Mutating a nanobody against a Nocardia DUF3558 domain-containing protein

The target is a DUF3558 domain-containing protein from Nocardia, possibly a single domain of it: MRYGTGGEEPMTSWGKFLRGAALAMGAVVVLAGCEDGTGDTPPSTSVAATSTSAPTRSTDPDAALWNPCDLSDSAISATGLDPASKNKDAAGVDFTGWKVCGWRANSRWYDLTVFSGTPTLQDVQKRRDFESFTPQSVGTRNAVEFLDVGDSKQLKCSIAVEVAQGTVLFRVVTRYSIGKQGDPCVEVRRHASELAQYLPRN

The starting nanobody, numbered sequentially along its chain, is: QVKLEESGGGLVQAGGSLRLSCAASGSTSIIRTMGWFRQAPGKEREFVADIDLKSGRTYYADSVKGRFTIYRDNYKNTVYLQMNSLKPEDTAVYYCNAELSFSNIDYWGQGTQVTVSS

Modelled complex:
């Protein structure tokens, strides 16, 4: 039995991007679109794009980041996790700026942790502590499955799912004291699929 | 950075009782689960019981249900295993384990011998 291995990994070298960070002020150059009636093509274009281009309303920089601890006890129980094991603390993992929540599986050989943050799926794929990225779909959402660098026994598996605010990341970690009783990647895919209906919008 | 100190092992006749203690010290605030494993000569180490330090929920191997009780002292980061109705097949070295929150990092005690004579 190995003690203290499995690793802390330096994580967030590029994970500092906040979606709302900049709101580039030019986000809404209202003027250009609105005032210039020079669009002389009369038949044009009732591009009701106007309705879709009111993007200022669709990008609220103050929107609260979705919190995985808000998943209901019934949703958690239904995917085979123990609601009474809910825990916000994560040791050995640096997801600074992410909201985090975790639960123990009823099978008791692994824990699931869910992270919600503003880094994009692309930002996650640039992390040097992860490897073996495989494109996936979770419902209609883009996702990527991946492993931890240095996890030679494959005790962990993760799937990151694109959402409008950034990324929701599901992570299965084998309990070291118990050891693997199945495939962490099979379990993380199942949890992501079964919980997808509760995730924030794409 | 977590240390586990075990005590309470010994020799006892079948049908007897022992209580094991495990005291955690150091960076104990991030310990999620404490529990007991045992290893008999020539066998793999096996789970006995554990307790979730946040919820207080307990879990037992089938072989010990109804005979063993795990519980904690909320103020001392100490976990106890009350072992009743002991059988010769309970003879083993018993190890305390502490698991950190949502990681595969854990700590082990040195082990304490329990010997059940027939």
């Amino acid at each position: 039995m190995r003690y203290g291995t499995g690793g802390e990994e330096p994580m967030t070298s590029w994970g500092k991007f906040l979606r709302g960070a900049a709101l580039a002020m030019g986000a809404v150059v209202v003027l250009a679109g609105c005032e210039d009636g020079t669009g002389d093509t009369p038949p044009s274009t009732s591009v009701a794009a106007t309705s879709t281009s009111a993007p200022t309303r669709s990008t609220d920089p103050d929107a609260a980041l979705w919190n995985p601890c808000d998943l209901s006890d019934s949703a958690i129980s239904a995917t085979g996790l123990d609601p009474a094991s809910k825990n916000k603390d994560a040791a050995g993992v640096d997801f600074t700026g992410w909201k985090v929540c975790g639960w123990r599986a009823n099978s008791r050989w692994y824990d699931l942790t869910v992270f919600s943050g503003t880094p994009t799926l692309q930002d996650v794929q640039k992390r040097r502590d992860f490897e073996s990225f495989t494109p996936q779909s979770v419902g209609t959402r883009n996702a990527v499955e991946f492993l931890d660098v240095g996890d030679s026994k494959q005790l962990k598996c993760s799937i990151a799912v694109e959402v409008a605010q950034g990324t929701v990341l599901f992570r299965v970690v084998t309990r070291y004291s118990i050891g693997k009783q199945g495939d962490p990647c099979v379990e993380v895919r199942r949890h992501a699929s079964e919980l997808a209906q509760y995730l924030p919008r794409n | 950075q977590v240390k586990l100190e075990e005590s309470g092992g010994g020799l006892v006749q079948a049908g007897g009782s022992l209580r094991l203690s495990c005291a955690a010290s150091g960076s104990t605030s991030i310990i999620r689960t404490m529990g007991w494993f045992r290893q008999a000569p020539g066998k793999e180490r096996e789970f006995v019981a554990d307790i979730d330090l946040k919820s207080g929920r307990t879990y037992y191997a089938d072989s010990v249900k109804g005979r063993f009780t795990i519980y904690r002292d909320n103020y001392k980061n100490t976990v106890y295993l009350q072992m009743n109705s002991l059988k010769p097949e309970d003879t083993a070295v018993y190890y305390c384990n502490a698991e950190l929150s949502f990681s595969n990092i854990d700590y082990w005690g040195q082990g304490t011998q329990v010997t059940v004579s027939s």

All structures and binding effects described here are predicted by computation, not measured.

The first mutant carries p.Glu99Asp in the nanobody's CDR3 and ranks far lower than the starting design. Glu99 forms salt bridges with target Arg104 and Arg175 and a hydrogen bond with Ser177. Aspartate keeps the bridges, but loses the hydrogen bond and lies near the target's like-charged Asp111. Since the pose also shifts, the shorter side chain may reach the arginines only at a cost to the overall fit.

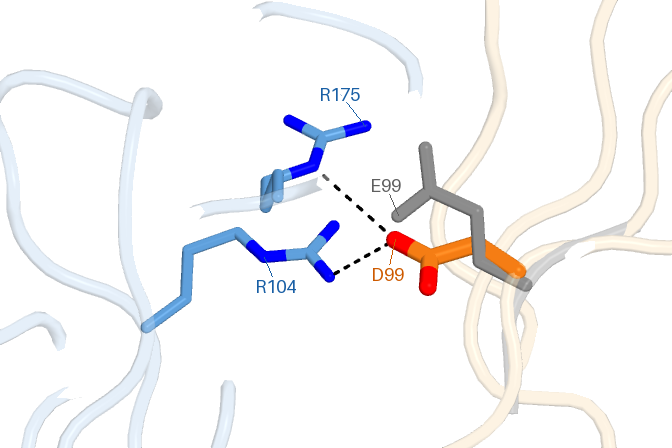
Close-up of p.Glu99Asp by target Arg104 and Arg175, with the old side chain gray, the new one orange and target residues blue. Each close-up shows one of several predicted models, with close polar atoms joined by dashes; some don't hold up in repeat predictions, and the text doesn't count them.

With p.Asp50Phe and p.Arg57Glu in CDR2 and p.Asn104Phe in CDR3, the predicted effect is strongly negative. Originally, Asp50 pairs with target Arg108 and Arg175, Arg57 pairs with Asp82, and Asn104 rests against Tyr176. The mutant cannot be placed reliably, so its contacts are unknown. Removing one complementary charge and reversing another is a plausible cause, though no mutation can be singled out.

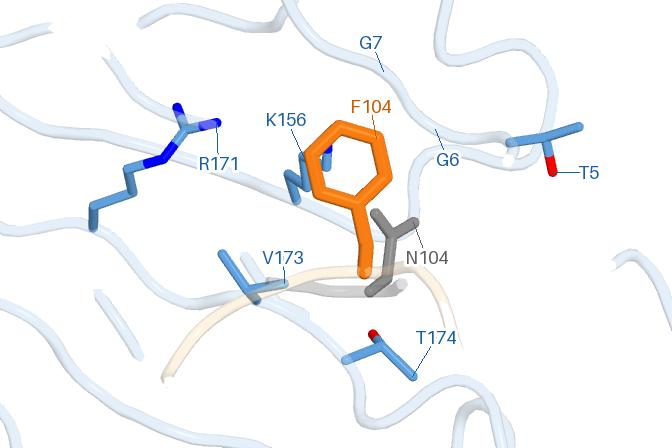
The p.Asn104Phe side chain laid onto the earlier pose, near target Arg171, Val173 and Thr174.

In CDR1, p.Thr33Trp leaves the ranking about where it was. Threonine hydrogen-bonds to target Arg104, whereas the large indole lies against Ser85, Arg104 and Arg108. The nanobody shifts, and its Ser101 loses contact with target Asp89 and the Ala91 backbone. Gains and losses seem to cancel, and Thr33 stays.

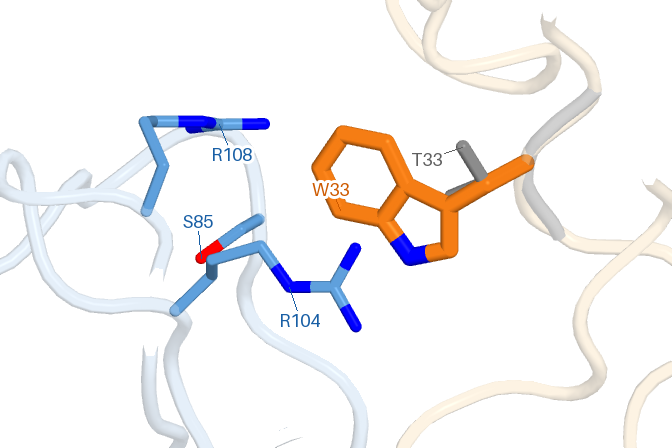
Close-up of p.Thr33Trp with target Ser85, Arg104 and Arg108.

The CDR2 mutation p.Asp52Pro ranks lower. Neither residue holds a steady contact with the target, so the cost looks indirect: proline restricts the backbone and may reshape the loop. In the altered pose, nanobody Arg32 and Thr33 lose their hydrogen bonds to target Ser85 and Arg104, respectively.

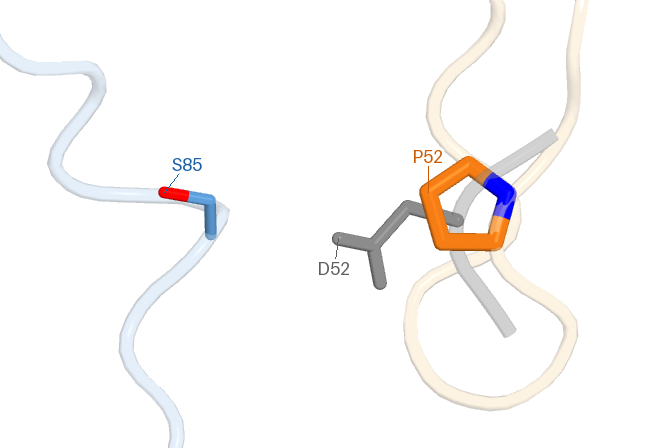
Close-up of p.Asp52Pro with target Ser85.

Next, p.Ile30Arg in CDR1 ranks higher. Isoleucine has no lasting contact, and arginine only grazes target Asp89. A positive charge near this acidic loop may help, but so slight a contact does not really explain the gain. This mutant becomes the best design so far.

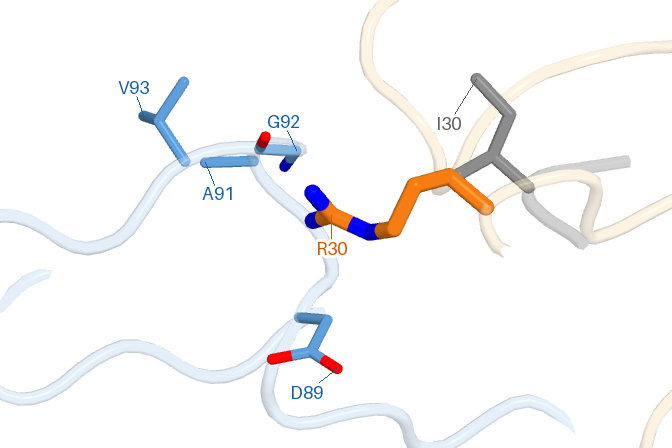
Close-up of p.Ile30Arg with target Asp89, Ala91, Gly92 and Val93.

Combining p.Arg30Pro, p.Tyr59Met and p.Phe102Val, one in each CDR, makes the modelled interaction weaker. Pro30 gives up the light touch on target Asp89. Met59 still leans on target Arg108 but lacks tyrosine's hydrogen bond to Asp82. Phe102 had nestled among target Asn87, Ala90, Gly102, Trp103 and Asp111, while the smaller valine only skims residues 89 to 92. Any of these losses could contribute.

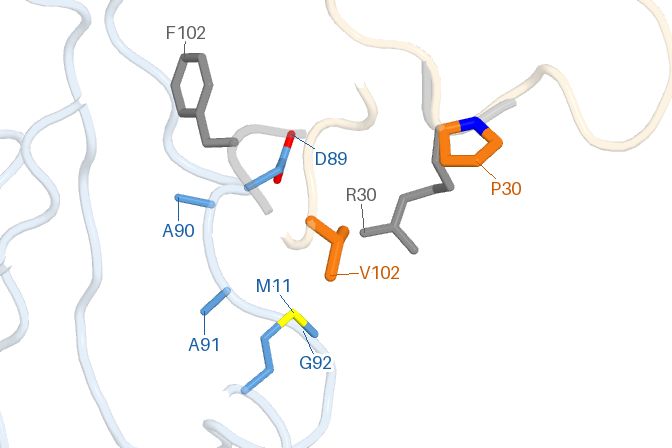
Close-up of p.Phe102Val and p.Arg30Pro with target Met11 and Asp89 to Gly92.

A mutant with p.Arg32Lys and p.Thr33His in CDR1 and p.Ser103Met in CDR3 ranks far worse. In the best design so far, Arg32 hydrogen-bonds to the target's Ser85 backbone and lies against Asn87, Thr33 bonds to Arg104, and Ser103 rests on Ala91. No dependable pose emerges for the mutant, so the responsible change is unclear.

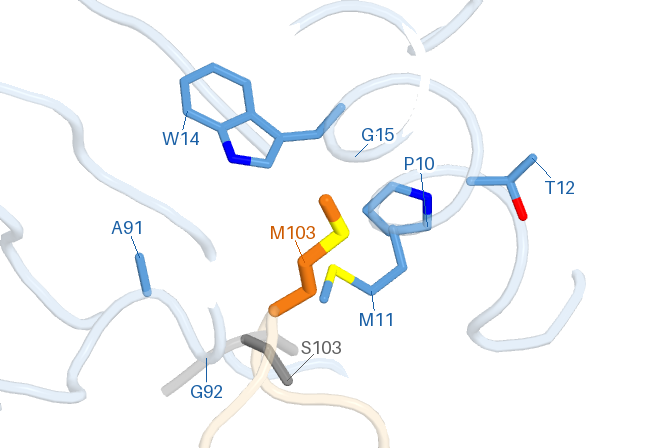
The p.Ser103Met side chain laid onto the earlier pose, near target Met11, Trp14, Ala91 and Gly92.

With p.Arg32Tyr alone, the predicted effect is positive. Tyrosine keeps the backbone hydrogen bond to target Ser85 and the packing on Ser85 and Asn87, and also lies against Arg104. The pose adjusts, and nanobody Asp52 gains salt bridges to target Arg104 and Arg108. A neutral residue probably suits the edge of this basic patch better than another positive charge. Tyr32 joins Arg30 in the best design so far.

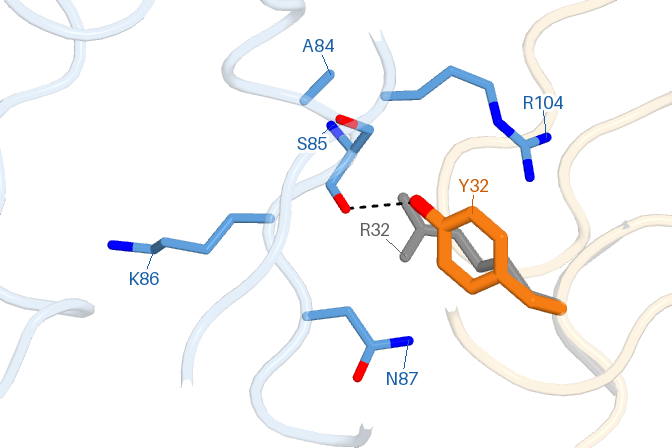
Close-up of p.Arg32Tyr with target Ser85, Asn87 and Arg104.

The mutations p.Arg30Gly in CDR1 and p.Ile105Leu and p.Tyr107Asn in CDR3 together rank much lower. Arg30's glancing contact with target Asp89 disappears, while positions 105 and 107 have no steady contact before or after. The pose moves and nanobody Tyr32 leaves target Asn87. These small differences hardly account for so large a drop; altered loop shape is one possibility.

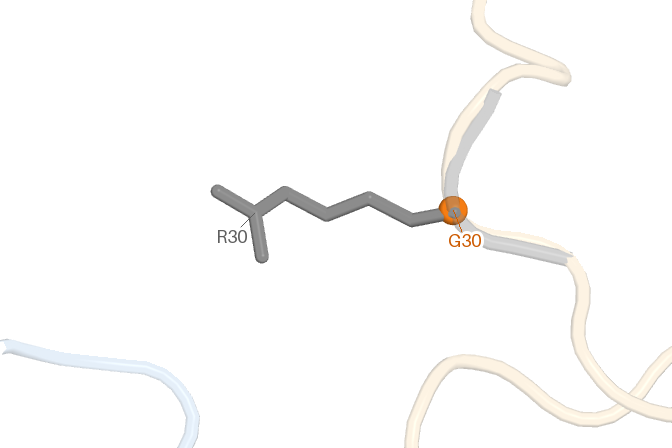
Close-up of p.Arg30Gly, with no target residue near enough to be drawn.

Within CDR3, p.Ser101Phe, p.Phe102Ile and p.Asp106Gln make the modelled interaction much weaker. Phe101 packs against target Asn87 and Ala90, which serine only brushed, and Gln106 gains a backbone hydrogen bond to Gly7 and firmer contact with Tyr176. However, Ile102 touches target Gly102 and Thr113 without the ring's contacts to Asn87, Trp103 and Asp111, and framework Phe37 slips off target Ile178. The new contacts apparently cannot compensate.

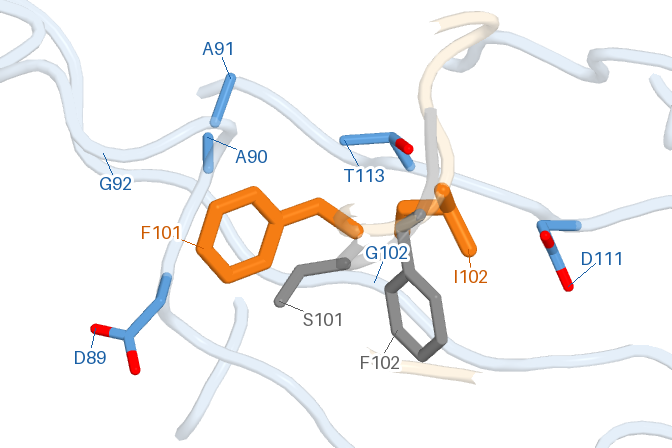
Close-up of p.Phe102Ile and p.Ser101Phe with target Ala90, Gly102, Asp111 and Thr113.

Another CDR3 set, p.Ser103Gln, p.Asn104Gly and p.Asp106Glu, ranks better. Ser103 made only faint contacts, whereas the longer glutamine hydrogen-bonds to target Thr113, Arg171 and the Ala90 backbone and packs on Ala91. Gly104 surrenders asparagine's hydrogen bond to target Tyr176 and most of its packing. Glu106 settles against target Tyr176 and Ser177, which aspartate scarcely reached, and bonds to the Ser177 backbone.

As the pose shifts, nanobody Arg30 forms a salt bridge with target Asp94 and Phe102 a backbone hydrogen bond with Ala90, although Glu99 loses its bond to Ser177. Longer polar side chains around a flexible glycine may seat the loop better. The credit belongs to the set, and all three mutations are carried forward.

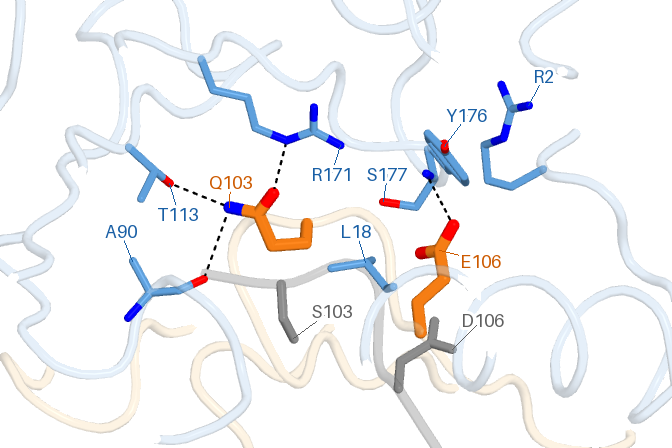
Close-up of p.Ser103Gln and p.Asp106Glu with target Ala90, Thr113, Arg171, Tyr176 and Ser177.

In CDR2, p.Asp50Ser, p.Lys54Arg and p.Arg57Lys have a negative predicted effect. Lys57 preserves the salt bridge to target Asp82, and Arg54 reaches Asn87 and Asp89 where lysine had no stable partner. Ser50, though, cannot replace aspartate's salt bridges to target Arg108 and Arg175. Leaving those arginines without this countercharge is the likeliest cost, although it is not tested alone.

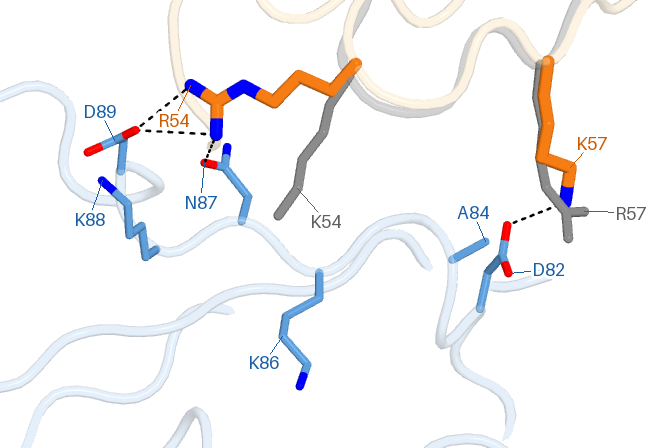
Close-up of p.Lys54Arg and p.Arg57Lys with target Asp82, Asn87 and Asp89.

The single CDR3 mutation p.Gly104His ranks worse. Histidine packs against target Tyr176, which glycine hardly touches, but the neighboring Gln103 and Glu106 lose their hydrogen bonds to the target backbone at Ala90 and Ser177. Glycine's small size or backbone freedom may be what lets both neighbors engage.

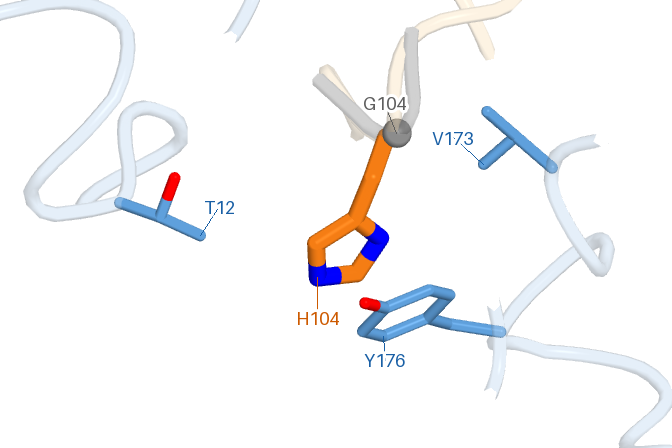
Close-up of p.Gly104His with target Thr12, Val173 and Tyr176.

With p.Gln103Ala, p.Gly104Ser and p.Glu106Asp, the modelled interaction gets weaker. Alanine cannot make glutamine's hydrogen bonds and only brushes target Ala91 and Gly92. Ser104 gains contact with target Tyr176 and a bond to the Thr174 backbone, while Asp106 keeps the Ser177 bond but loses glutamate's packing. The links from nanobody Arg30 to target Asp94 and from Phe102 to the Ala90 backbone also go, suggesting that they depend on how this stretch sits.

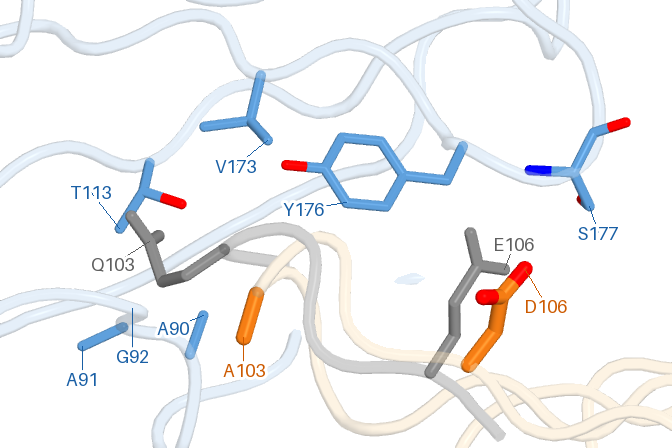
Close-up of p.Gln103Ala and p.Glu106Asp with target Ala91, Thr113, Tyr176 and Ser177.

Back in CDR1, p.Tyr32Val is essentially neutral in the ranking. Valine loses the hydrogen bond to target Ser85 and only grazes Asn87 and Arg104, while the shifted pose brings nanobody Gln103 against target Trp14. Tyr32 stays, but its ring seems dispensable, which fits the idea that its earlier benefit came from removing arginine's charge.

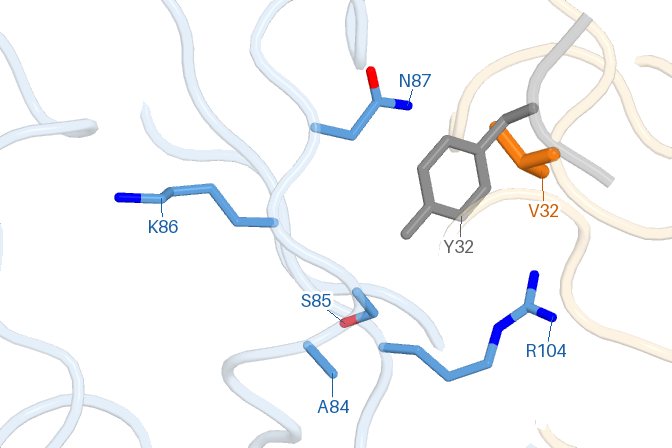
Close-up of p.Tyr32Val with target Ser85, Asn87 and Arg104.

The mutant carrying p.Arg57Glu in CDR2 with p.Ser101Gly and p.Phe102Leu in CDR3 ranks far lower. Position 57 trades its salt bridge to target Asp82 for one to Arg108, and position 101 remains marginal. Leu102 retains target Ala90, Gly102 and Asp111 but misses Asn87 and Trp103. The pose moves, pulling nanobody Thr33 off target Arg104 and Phe37 off Ser177 and Ile178. Both the charge reversal and the lost ring could be responsible.

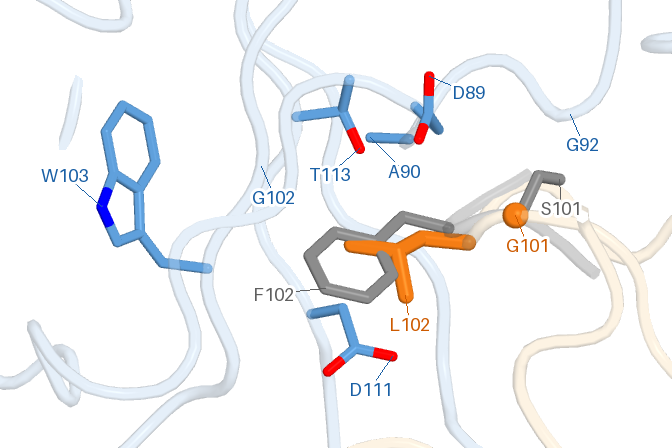
Close-up of p.Phe102Leu and p.Ser101Gly with target Ala90, Gly102, Trp103 and Asp111.

For p.Glu106Phe in CDR3, the predicted effect is negative. The ring packs on target Gly4 and Tyr176 but gives up glutamate's contact with Ser177, including the backbone hydrogen bond. Nanobody Glu99 regains its own bond to target Ser177, evidently without making up the difference. Polar reach seems more useful here than hydrophobic bulk.

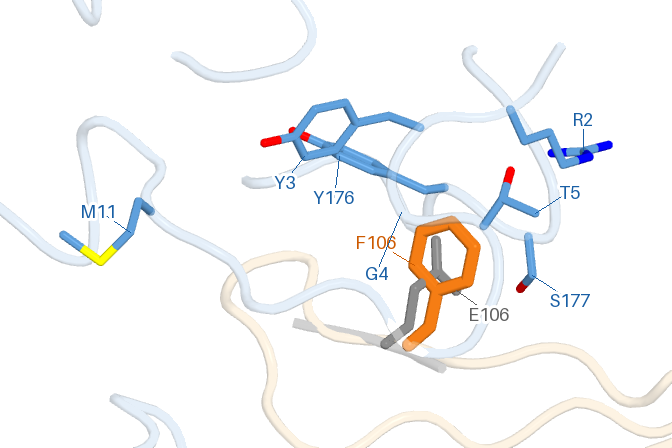
Close-up of p.Glu106Phe with target Gly4, Tyr176 and Ser177.

The CDR3 mutation p.Glu99Asn ranks far worse. Neutral asparagine merely rests against target Arg175, losing the salt bridges to it and Arg104; nanobody Thr33 also lets go of target Arg104, and Phe47 of Ile178. Escaping the like charge of target Asp111 does not compensate. Together with the aspartate result, this suggests that glutamate's length matters, and probably its charge too.

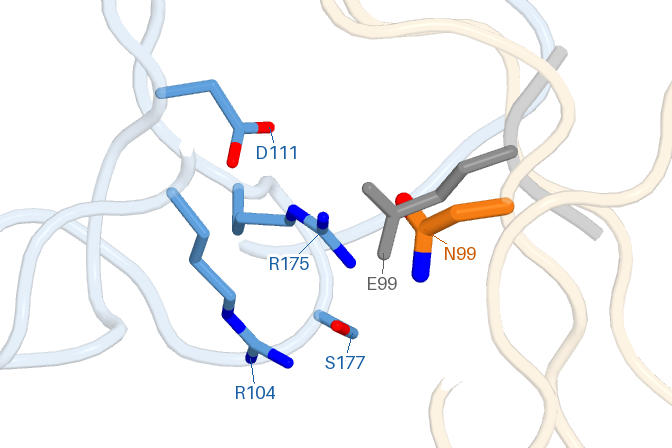
Close-up of p.Glu99Asn with target Arg104, Asp111, Arg175 and Ser177.

The best design overall carries p.Ile30Arg, p.Arg32Tyr, p.Ser103Gln, p.Asn104Gly and p.Asp106Glu. It ranks far higher than the starting nanobody, and its interface is predicted with confidence.

Its sequence is: QVKLEESGGGLVQAGGSLRLSCAASGSTSRIYTMGWFRQAPGKEREFVADIDLKSGRTYYADSVKGRFTIYRDNYKNTVYLQMNSLKPEDTAVYYCNAELSFQGIEYWGQGTQVTVSS

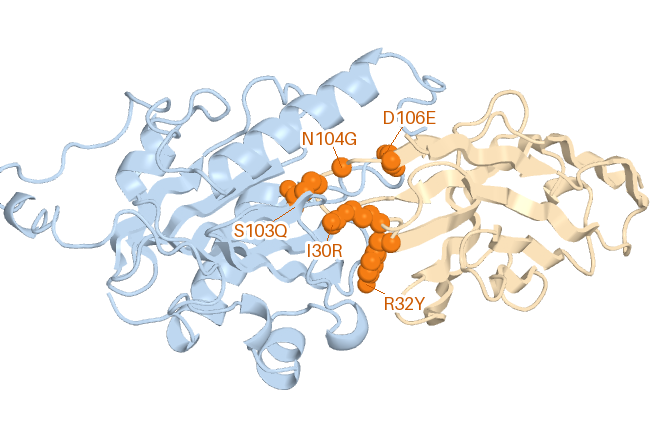
The whole final complex, with the target pale blue, the nanobody pale orange and side chains that differ from the start as orange spheres.

For this target, the predictions favor acidic side chains facing its Arg104, Arg108 and Arg175. Nanobody Glu99 has the clearest support, with Asp50 and Asp52 alongside it and Thr33 and Tyr59 adding hydrogen bonds. Position 32 does best uncharged, as tyrosine or valine. Positive charge appears better placed at positions 30 and 57, where arginines meet target Asp94 and Asp82.

In CDR3, the favored arrangement is an aromatic Phe102 against target Asn87, Gly102 and Trp103, a long polar Gln103 reaching Thr113 and Arg171, glycine at 104, and Glu106 beside Tyr176 and Ser177. Framework Phe37, Phe47 and Trp108, never mutated here, cover target Ser177 and Ile178.

The predictions argue against shortening or neutralizing the nanobody's Glu99, or placing proline at 52, histidine at 104 or phenylalanine at 106. Replacing Asp50, reversing the charge at 57 and swapping Phe102 for an aliphatic residue also look unfavorable, although those changes appear only in combination with others.